# Fitting a nanobody to a lipocalin-like protein

An exposed helix that mixes greasy and charged side chains poses a chemical problem: a binder must cover the hydrocarbon without leaving polar groups buried and unpaired. This site, on a lipocalin-like domain-containing protein from Nectriaceae, offers such a helix, flanked by glycine-containing loops and a neighbouring leucine and tryptophan.

Target sequence: MAAPAEKTITDFSGKWLLNKNLSDSSEPILALQGIGYLTRKGIGLASITIDVNQYNAPPKPPNTSTDVFTHVDITQTASGLSSTQENRCLDFEEREHSDWLFGAVKGRSRFITLDEVEDDFLKEGWLVEGEGKFIQSIAESVDNGWVATQIWGFEEIKGERRYVRHIVVTKGDKRVTAKLIYDYQG

Starting nanobody: QVQLVESGGGLVQAGGSLRLSCAASGFTLKNDLSWWYRQAPGKEREWVAAIMSIFNATWYADSVKGRFTISRDNAKNTVYLQMNSLKPEDTAVYYCNVHKAIDYDDYDDYWGQGTQVTVSA

Here is the predicted structure of the unmutated complex.
């Protein structure tokens, strides 16, 4: 389903389903991230859902500011496989976490405007809404040498407003990209 | 020598059940992705069900969800397809397929010869 008008980058709490027919294949980015053949095929068969809880609160350690920051807590589930939990604070502080799929990862996230984005793939195609904000997510593998940079926002896809992620993964001299497009579930 | 042999096909009336077997020899079913496909006359081959034992995960095509169940018996080195509430539209040759990983980036792809399922009205 298209994203409702009230779901914006500053309030997109809810359940979202990866639309594999509209999205690029995840195979190339997963392969560069070191994910094995069988696991990649399982992810290709699975329904991929994210459950988003976005809220405002003081930041988490190591940030000691008394200011209010946006938090985005995400549970991502691949049906039949497993889930990951990502609790993001949009203060751009680096925090380490680990999961069954990617191992140890250092992550940081913030609101960003497109004129701060240098990569053409990450910058292009968006609906520019409200204050012109997007979410940038950067994840760096601790052990495997890849970096994943994402921009999250809303885009018109075949005449419908959709939640979209643009993803660039680099490792050494290699660079792969994917555009992931989501359906609103409620 | 690697071989997949399907069995259990036949003629059944609509509403009936069949259980297909796919016995593997020449390798051990373990960390593999196993599939059942089917092909009706004049149609393209389509996947029906998949099982990946390492996560105990199963997946089904929408046309068979709730009616078919894929399973494995590692002791017998065999993959099964339990087919309930059969419809004439399920009439096809059913094929077993196994993707056996060689390494992180590569796999072997094995197919059986197929078993005929015919569902009469």
């Amino acid at each position: 389903m298209a994203a409702p008008a009230e779901k914006t980058i500053t309030d997109f709490s809810g359940k979202w389903l990866l639309n594999k027919n509209l999205s690029d294949s995840s195979e190339p980015i997963l392969a560069l991230q070191g994910i094995g053949y069988l696991t990649r095929k399982g992810i290709g068969l699975a329904s991929i859902t994210i459950d988003v809880n976005q809220y405002n609160a003081p930041p988490k350690p190591p940030n000691t500011s008394t200011d209010v920051f946006t938090h985005v807590d995400i549970t991502q589930t691949a049906s039949g496989l497993s889930s990951t939990q990502e609790n993001r604070c949009l203060d751009f502080e680096e925090r380490e976490h680990s999961d069954w799929l990617f191992g140890a990862v250092k992550g940081r996230s913030r609101f960003i405007t497109l004129d701060e984005v240098e990569d053409d793939f990450l910058k292009e195609g968006w609906l520019v809404e409200g204050e012109g904000k997007f979410i940038q997510s950067i994840a760096e593998s601790v052990d495997n040498g890849w970096v994943a940079t994402q921009i999250w926002g809303f885009e018109e896809i075949k005449g419908e407003r959709r939640y979209v992620r643009h993803i660039v993964v680099t490792k050494g001299d290699k660079r792969v990209t994917a555009k992931l497009i989501y359906d609103y579930q409620g | 020598q690697v071989q997949l042999v399907e069995s259990g096909g036949g003629l059944v009336q609509a509403g009936g059940s069949l259980r297909l077997s796919c016995a593997a020899s020449g390798f051990t079913l373990k960390n593999d992705l196993s599939w059942w496909y089917r092909q009706a006359p004049g149609k393209e081959r389509e996947w029906v069900a998949a099982i990946m034992s390492i996560f105990n995960a199963t997946w089904y095509a929408d046309s068979v969800k709730g009616r078919f169940t894929i399973s494995r018996d590692n002791a017998k080195n065999t993959v099964y397809l339990q087919m309930n509430s059969l419809k004439p539209e399920d009439t096809a040759v059913y094929y077993c397929n196994v993707h056996k990983a060689i390494d992180y980036d590569d796999y072997d792809d094995y197919w059986g010869q197929g078993t005929q399922v015919t569902v009469s009205a």

Numbering runs sequentially along each chain rather than following an antibody scheme. All structures and outcomes here are computational, so a prediction, not an assay, decides each verdict. Each trial makes replacements in the working design, the best nanobody so far.

## CDR2 and the hydrophobic patch

Q: In trial 1, what do A50G and F55L do to the interaction with the target?

A: They are predicted to loosen it greatly, leaving no reliable pose. Binder A50 only grazes target L45, while F55 rests against target L81 and W100. Losing that aromatic face may matter, but so may the extra flexibility of glycine.

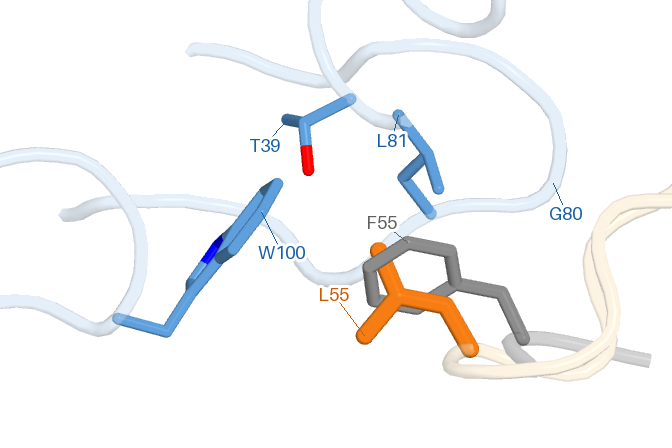
F55L near target L81 and W100, with the old side chain gray, the new one orange and target residues blue. Only one of the repeated predictions is pictured each time, with dashes for its possible hydrogen bonds; some don't hold up in repeat predictions, and the text doesn't count them.

Q: Is trial 2's variant, with F55W, A57S, D105V and Y107L, a weaker or stronger partner?

A: Far weaker, the prediction suggests, with no dependable structure. Valine cannot keep binder D105's salt bridge to target R40. The other replacements alter side chains lying against target L81 and W100 (F55), G80 (A57) and Y37 (Y107), so blame cannot be assigned.

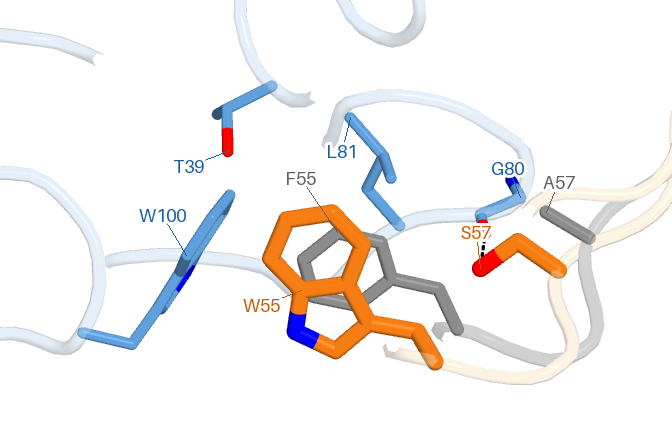
F55W and A57S beside target G80, L81 and W100.

## CDR3 and the start of the helix

Q: What is the expected binding outcome of N31W, W59M, H99V and Y104F in trial 3?

A: Probably much diminished binding, and the pose becomes uncertain. Binder N31 only brushes target L38, but W59 covers target G42, L45 and L81 and hydrogen-bonds to the S79 backbone. H99 bonds to target Y37, and Y104 to the G34 backbone. The replacements remove all three side-chain bonding groups, a plausible cause.

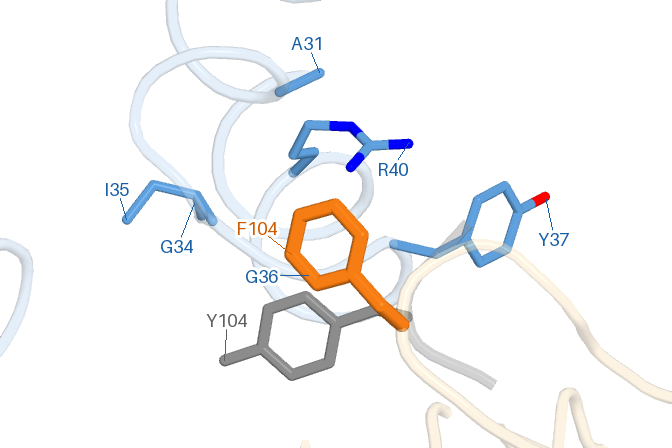
Y104F beside target G34, I35, G36 and Y37.

Q: Plainly put, do M52L and Y104Q help or harm binding in trial 4?

A: They help, by prediction, and both enter the working design. Binder L52 keeps methionine's contact with target L38 but drops G42. Q104 gives up tyrosine's contacts with target G34 through G36, retains the backbone-to-backbone hydrogen bond with Y37, and adds one from its backbone to R40. A slimmer side chain may let the loop settle better, though either replacement could supply the gain.

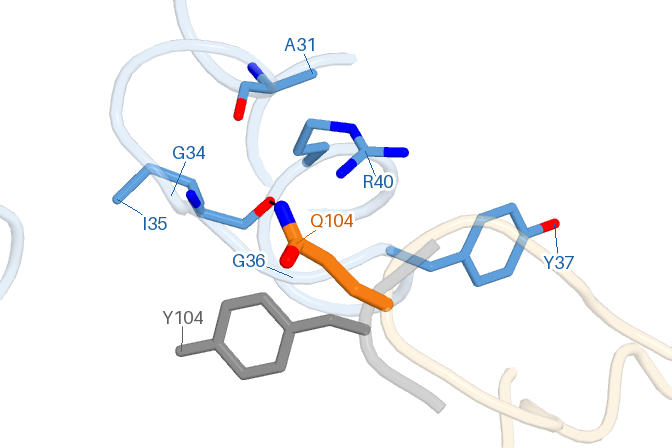
Y104Q near target G34, Y37 and R40.

Q: With L33I, L52F, H99L and Q104D in trial 5, is the complex more or less stable?

A: Much less stable, as modelled, with no trustworthy pose. Binder L33 lies on target K41 and L45, L52 on L38, and H99 on Y37, so three packing surfaces change shape together. Q104's hydrogen bonds use its backbone, which aspartate retains, but a new charge near the target's loop carbonyls could be costly.

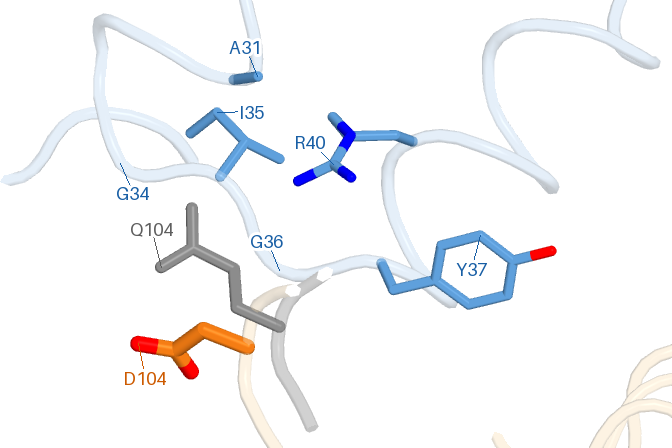
Q104D near target G34, Y37 and R40.

## The two ends of the site

Q: What do D32T, F55I, A57F and Y107N do to the interaction in trial 6?

A: They are expected to loosen it severely, and no convincing pose emerges. Binder D32 scarcely reaches target L38. However, F55 and Y107 lose the rings that meet target L81, W100 and Y37, while a bulky ring at 57 may crowd target G80.

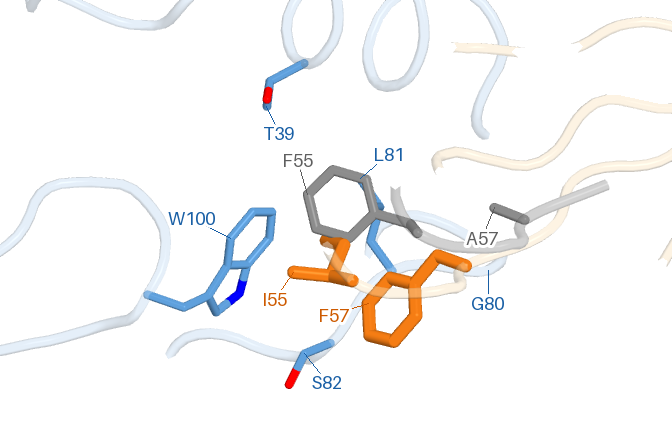
A57F and F55I near target G80, L81 and W100.

Q: Does Y107L alone make a weaker or stronger partner in trial 7?

A: Weaker, it appears from the prediction. Leucine still touches target Y37, but binder I54 loses its contact with target L38. Tyrosine's flat ring may seat the nanobody better, with effects reaching across the interface.

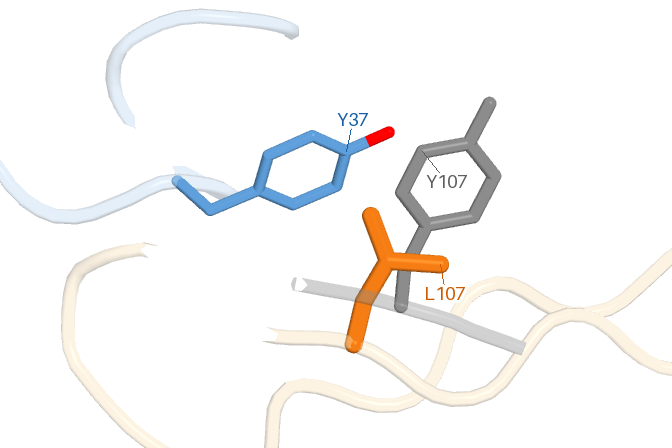
Y107L beside target Y37.

Q: What binding outcome is expected from L33V, I54V, F55Y and D103P in trial 8?

A: Probably diminished binding. Binder V33 keeps target K41 but loses L45, V54 still meets L38, and P103 drops a faint contact with Y37. Y55 adds packing and a hydrogen bond to target T39. Elsewhere, binder A50 gains target L45 and D105 bonds to the Y37 backbone, but Q104 loses its own backbone bond there. Proline may distort CDR3 enough to outweigh the new contacts.

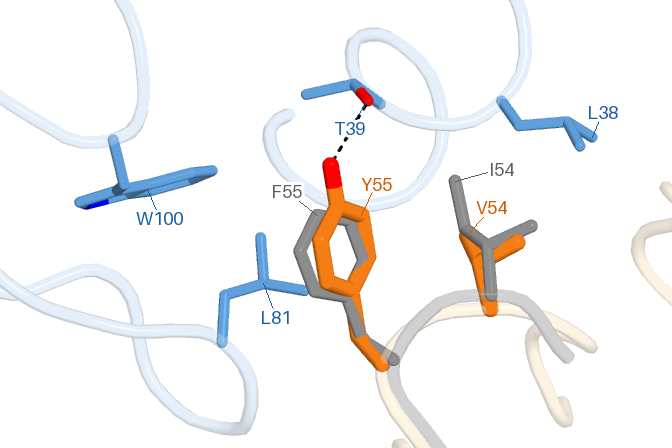
F55Y and I54V near target L38, T39, L81 and W100.

Q: Do L52A, D103S, Q104L and Y107N help or harm binding in trial 9?

A: They are predicted to harm it badly, leaving the pose unresolved. Alanine at binder 52 offers target L38 less surface, and asparagine at 107 offers Y37 no ring. The changes at 103 and 104 may also unsettle the loop against target Y37 and R40.

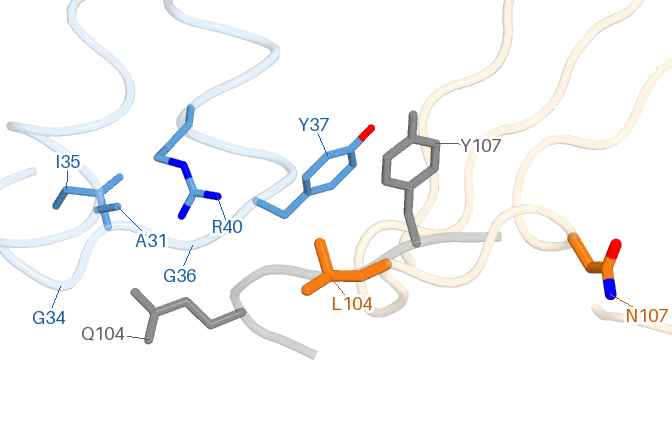
Q104L and Y107N near target Y37 and R40, with the variant laid onto the earlier design's pose.

## CDR1 and the helix face

Q: Do L33G and Y107W make the complex more or less stable in trial 10?

A: Less stable, according to the prediction. Binder G33 loses target K41 and L45 and only skims L38, while W107 still meets Y37. Binder W35 picks up target K41, and W59 trades A46 for G80. These shifts may not make up for the missing leucine, though W107 could also contribute.

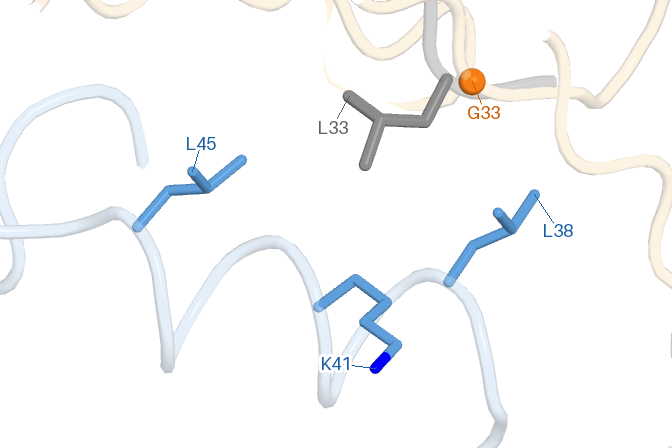
L33G near target L38, K41 and L45.

Q: What do L33I, L52F, D103R and D105Q do to the interaction in trial 11?

A: They loosen it sharply, as computed. Binder I33 trades target L45 for L38, F52 adds K41 and G42, and R103 finds no steady partner. Q105 hydrogen-bonds to target R40 and the I35 backbone, but the salt bridge is gone. Binder W59 moves its bond from target S79 to the L45 backbone. Extra packing may count for little when these polar anchors change.

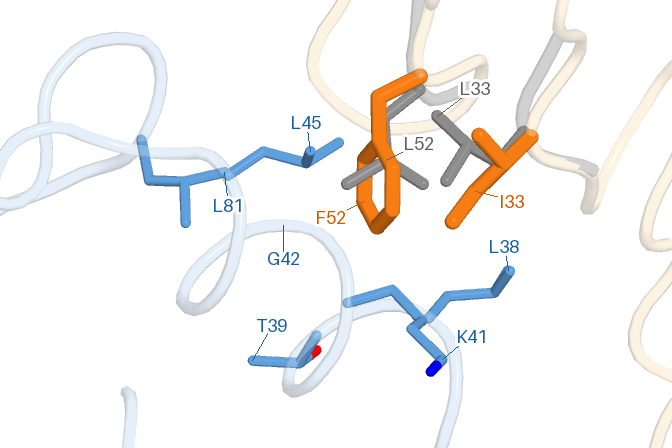
L52F and L33I near target L38, K41, G42 and L45.

Q: Is trial 12's variant, with L33Q, A57Q, H99Y and Y107R, a weaker or stronger partner?

A: Far weaker, the model suggests, with no settled pose. Binder 33 turns polar against target K41 and L45, and 57 grows beside G80. Both H99 and Y107, which meet target Y37, change too. Crowding and poorly matched polarity are plausible causes.

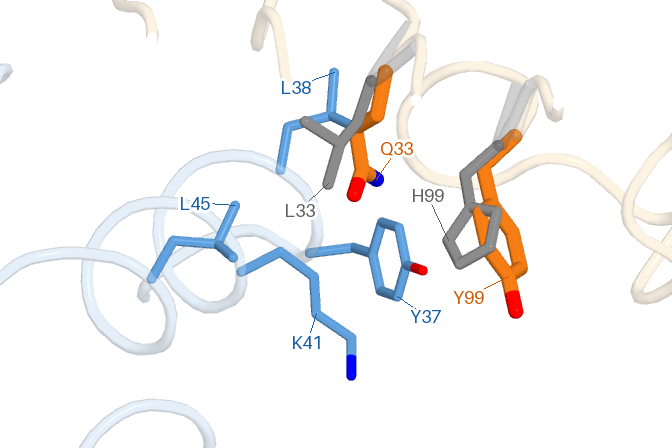
H99Y and L33Q near target Y37, L38, K41 and L45, with the variant laid onto the earlier design's pose.

Q: What is the expected outcome of D32L, L33Y, F55W and A101G in trial 13?

A: Probably a large loss of binding, with no credible pose. Binder D32 hardly meets target L38, but glycine at 101 removes a methyl group that rests on it. Larger rings at 33 and 55 may fit poorly against target K41 and L45, and L81 and W100, respectively.

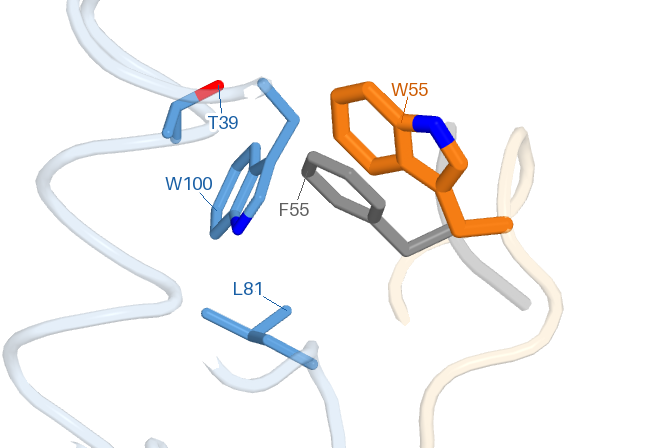
F55W near target T39, L81 and W100, with the variant laid onto the earlier design's pose.

## Around target G80, L45 and L38

Q: Does A57G help or harm binding in trial 14?

A: It is predicted to help, and joins the working design. Binder 57 now only grazes target G80, while W59 gains contact with it. Removing a methyl group may let the tryptophan sit closer, consistent with larger residues at 57 appearing only in poorer variants.

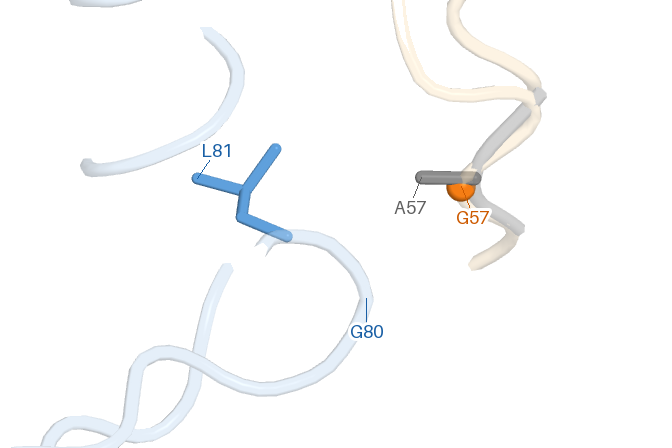
A57G beside target G80 and L81.

Q: With A50P in trial 15, is the complex more or less stable?

A: About equally stable, as modelled, so the working design stays unchanged. Proline turns a glancing contact with target L45 into real packing, but binder W47 loses its contact with that leucine. The two effects may cancel.

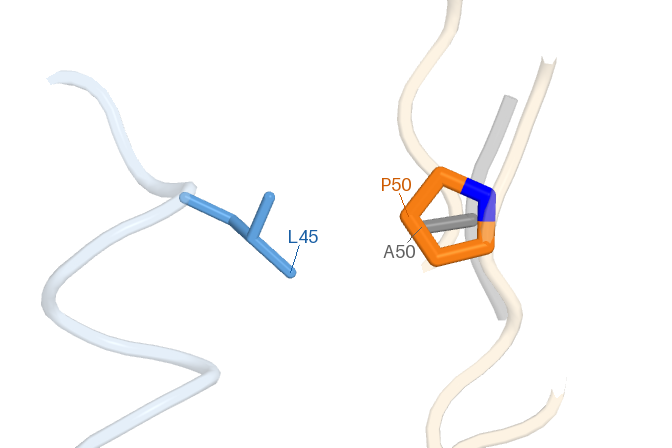
A50P beside target L45.

Q: What do A50P, I54L, H99L and K100Q do to the interaction in trial 16?

A: They are predicted to tighten it, and all four are kept. Binder P50 meets target L45, and L54 shifts from target L38 to W100. L99 gives up histidine's packing and hydrogen bond with target Y37 to lie against L38. Binder 100 has no steady contact before or after. Binder L33 trades target L45 for L38, and F55 adds S82.

Better hydrophobic coverage may explain the gain. A50P alone was neutral and H99L also appeared in trial 5's much poorer variant, so no single replacement earns the credit.

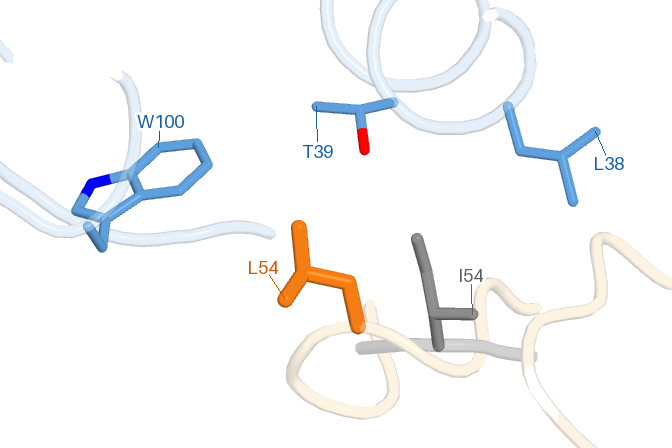
I54L near target L38, T39 and W100.

## What this target wants

The best design overall carries A50P, M52L, I54L, A57G, H99L, K100Q and Y104Q. Its interface is confidently modelled, and it is predicted to bind far better than the start.

Final nanobody: QVQLVESGGGLVQAGGSLRLSCAASGFTLKNDLSWWYRQAPGKEREWVAPILSLFNGTWYADSVKGRFTISRDNAKNTVYLQMNSLKPEDTAVYYCNVLQAIDQDDYDDYWGQGTQVTVSA

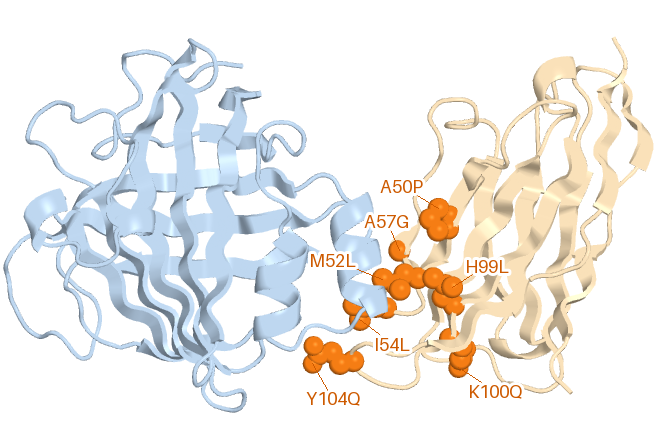
The final complex, with the target pale blue, the binder pale orange and side chains that differ from the start as orange spheres.

The predictions favor aliphatic side chains around target L38, supplied by binder L33, L52, L99 and A101. Binder W35, W47, P50 and W59 cover target L45, with W59 also bonding to the S79 backbone. Binder F55 meets target L81 and W100, joined on the tryptophan by L54.

In CDR3, the favored arrangement pairs an acidic D105 with target R40, the Q104 backbone with that of target Y37, and an aromatic Y107 with Y37's side chain. Single replacements give the clearest evidence: glycine beats alanine at 57, and tyrosine beats leucine at 107.

The predictions argue against bulk beside target G80, removing the salt bridge, or replacing binder L33 or F55, although those warnings come from combined replacements. They also show that adding contacts does not by itself make a design better.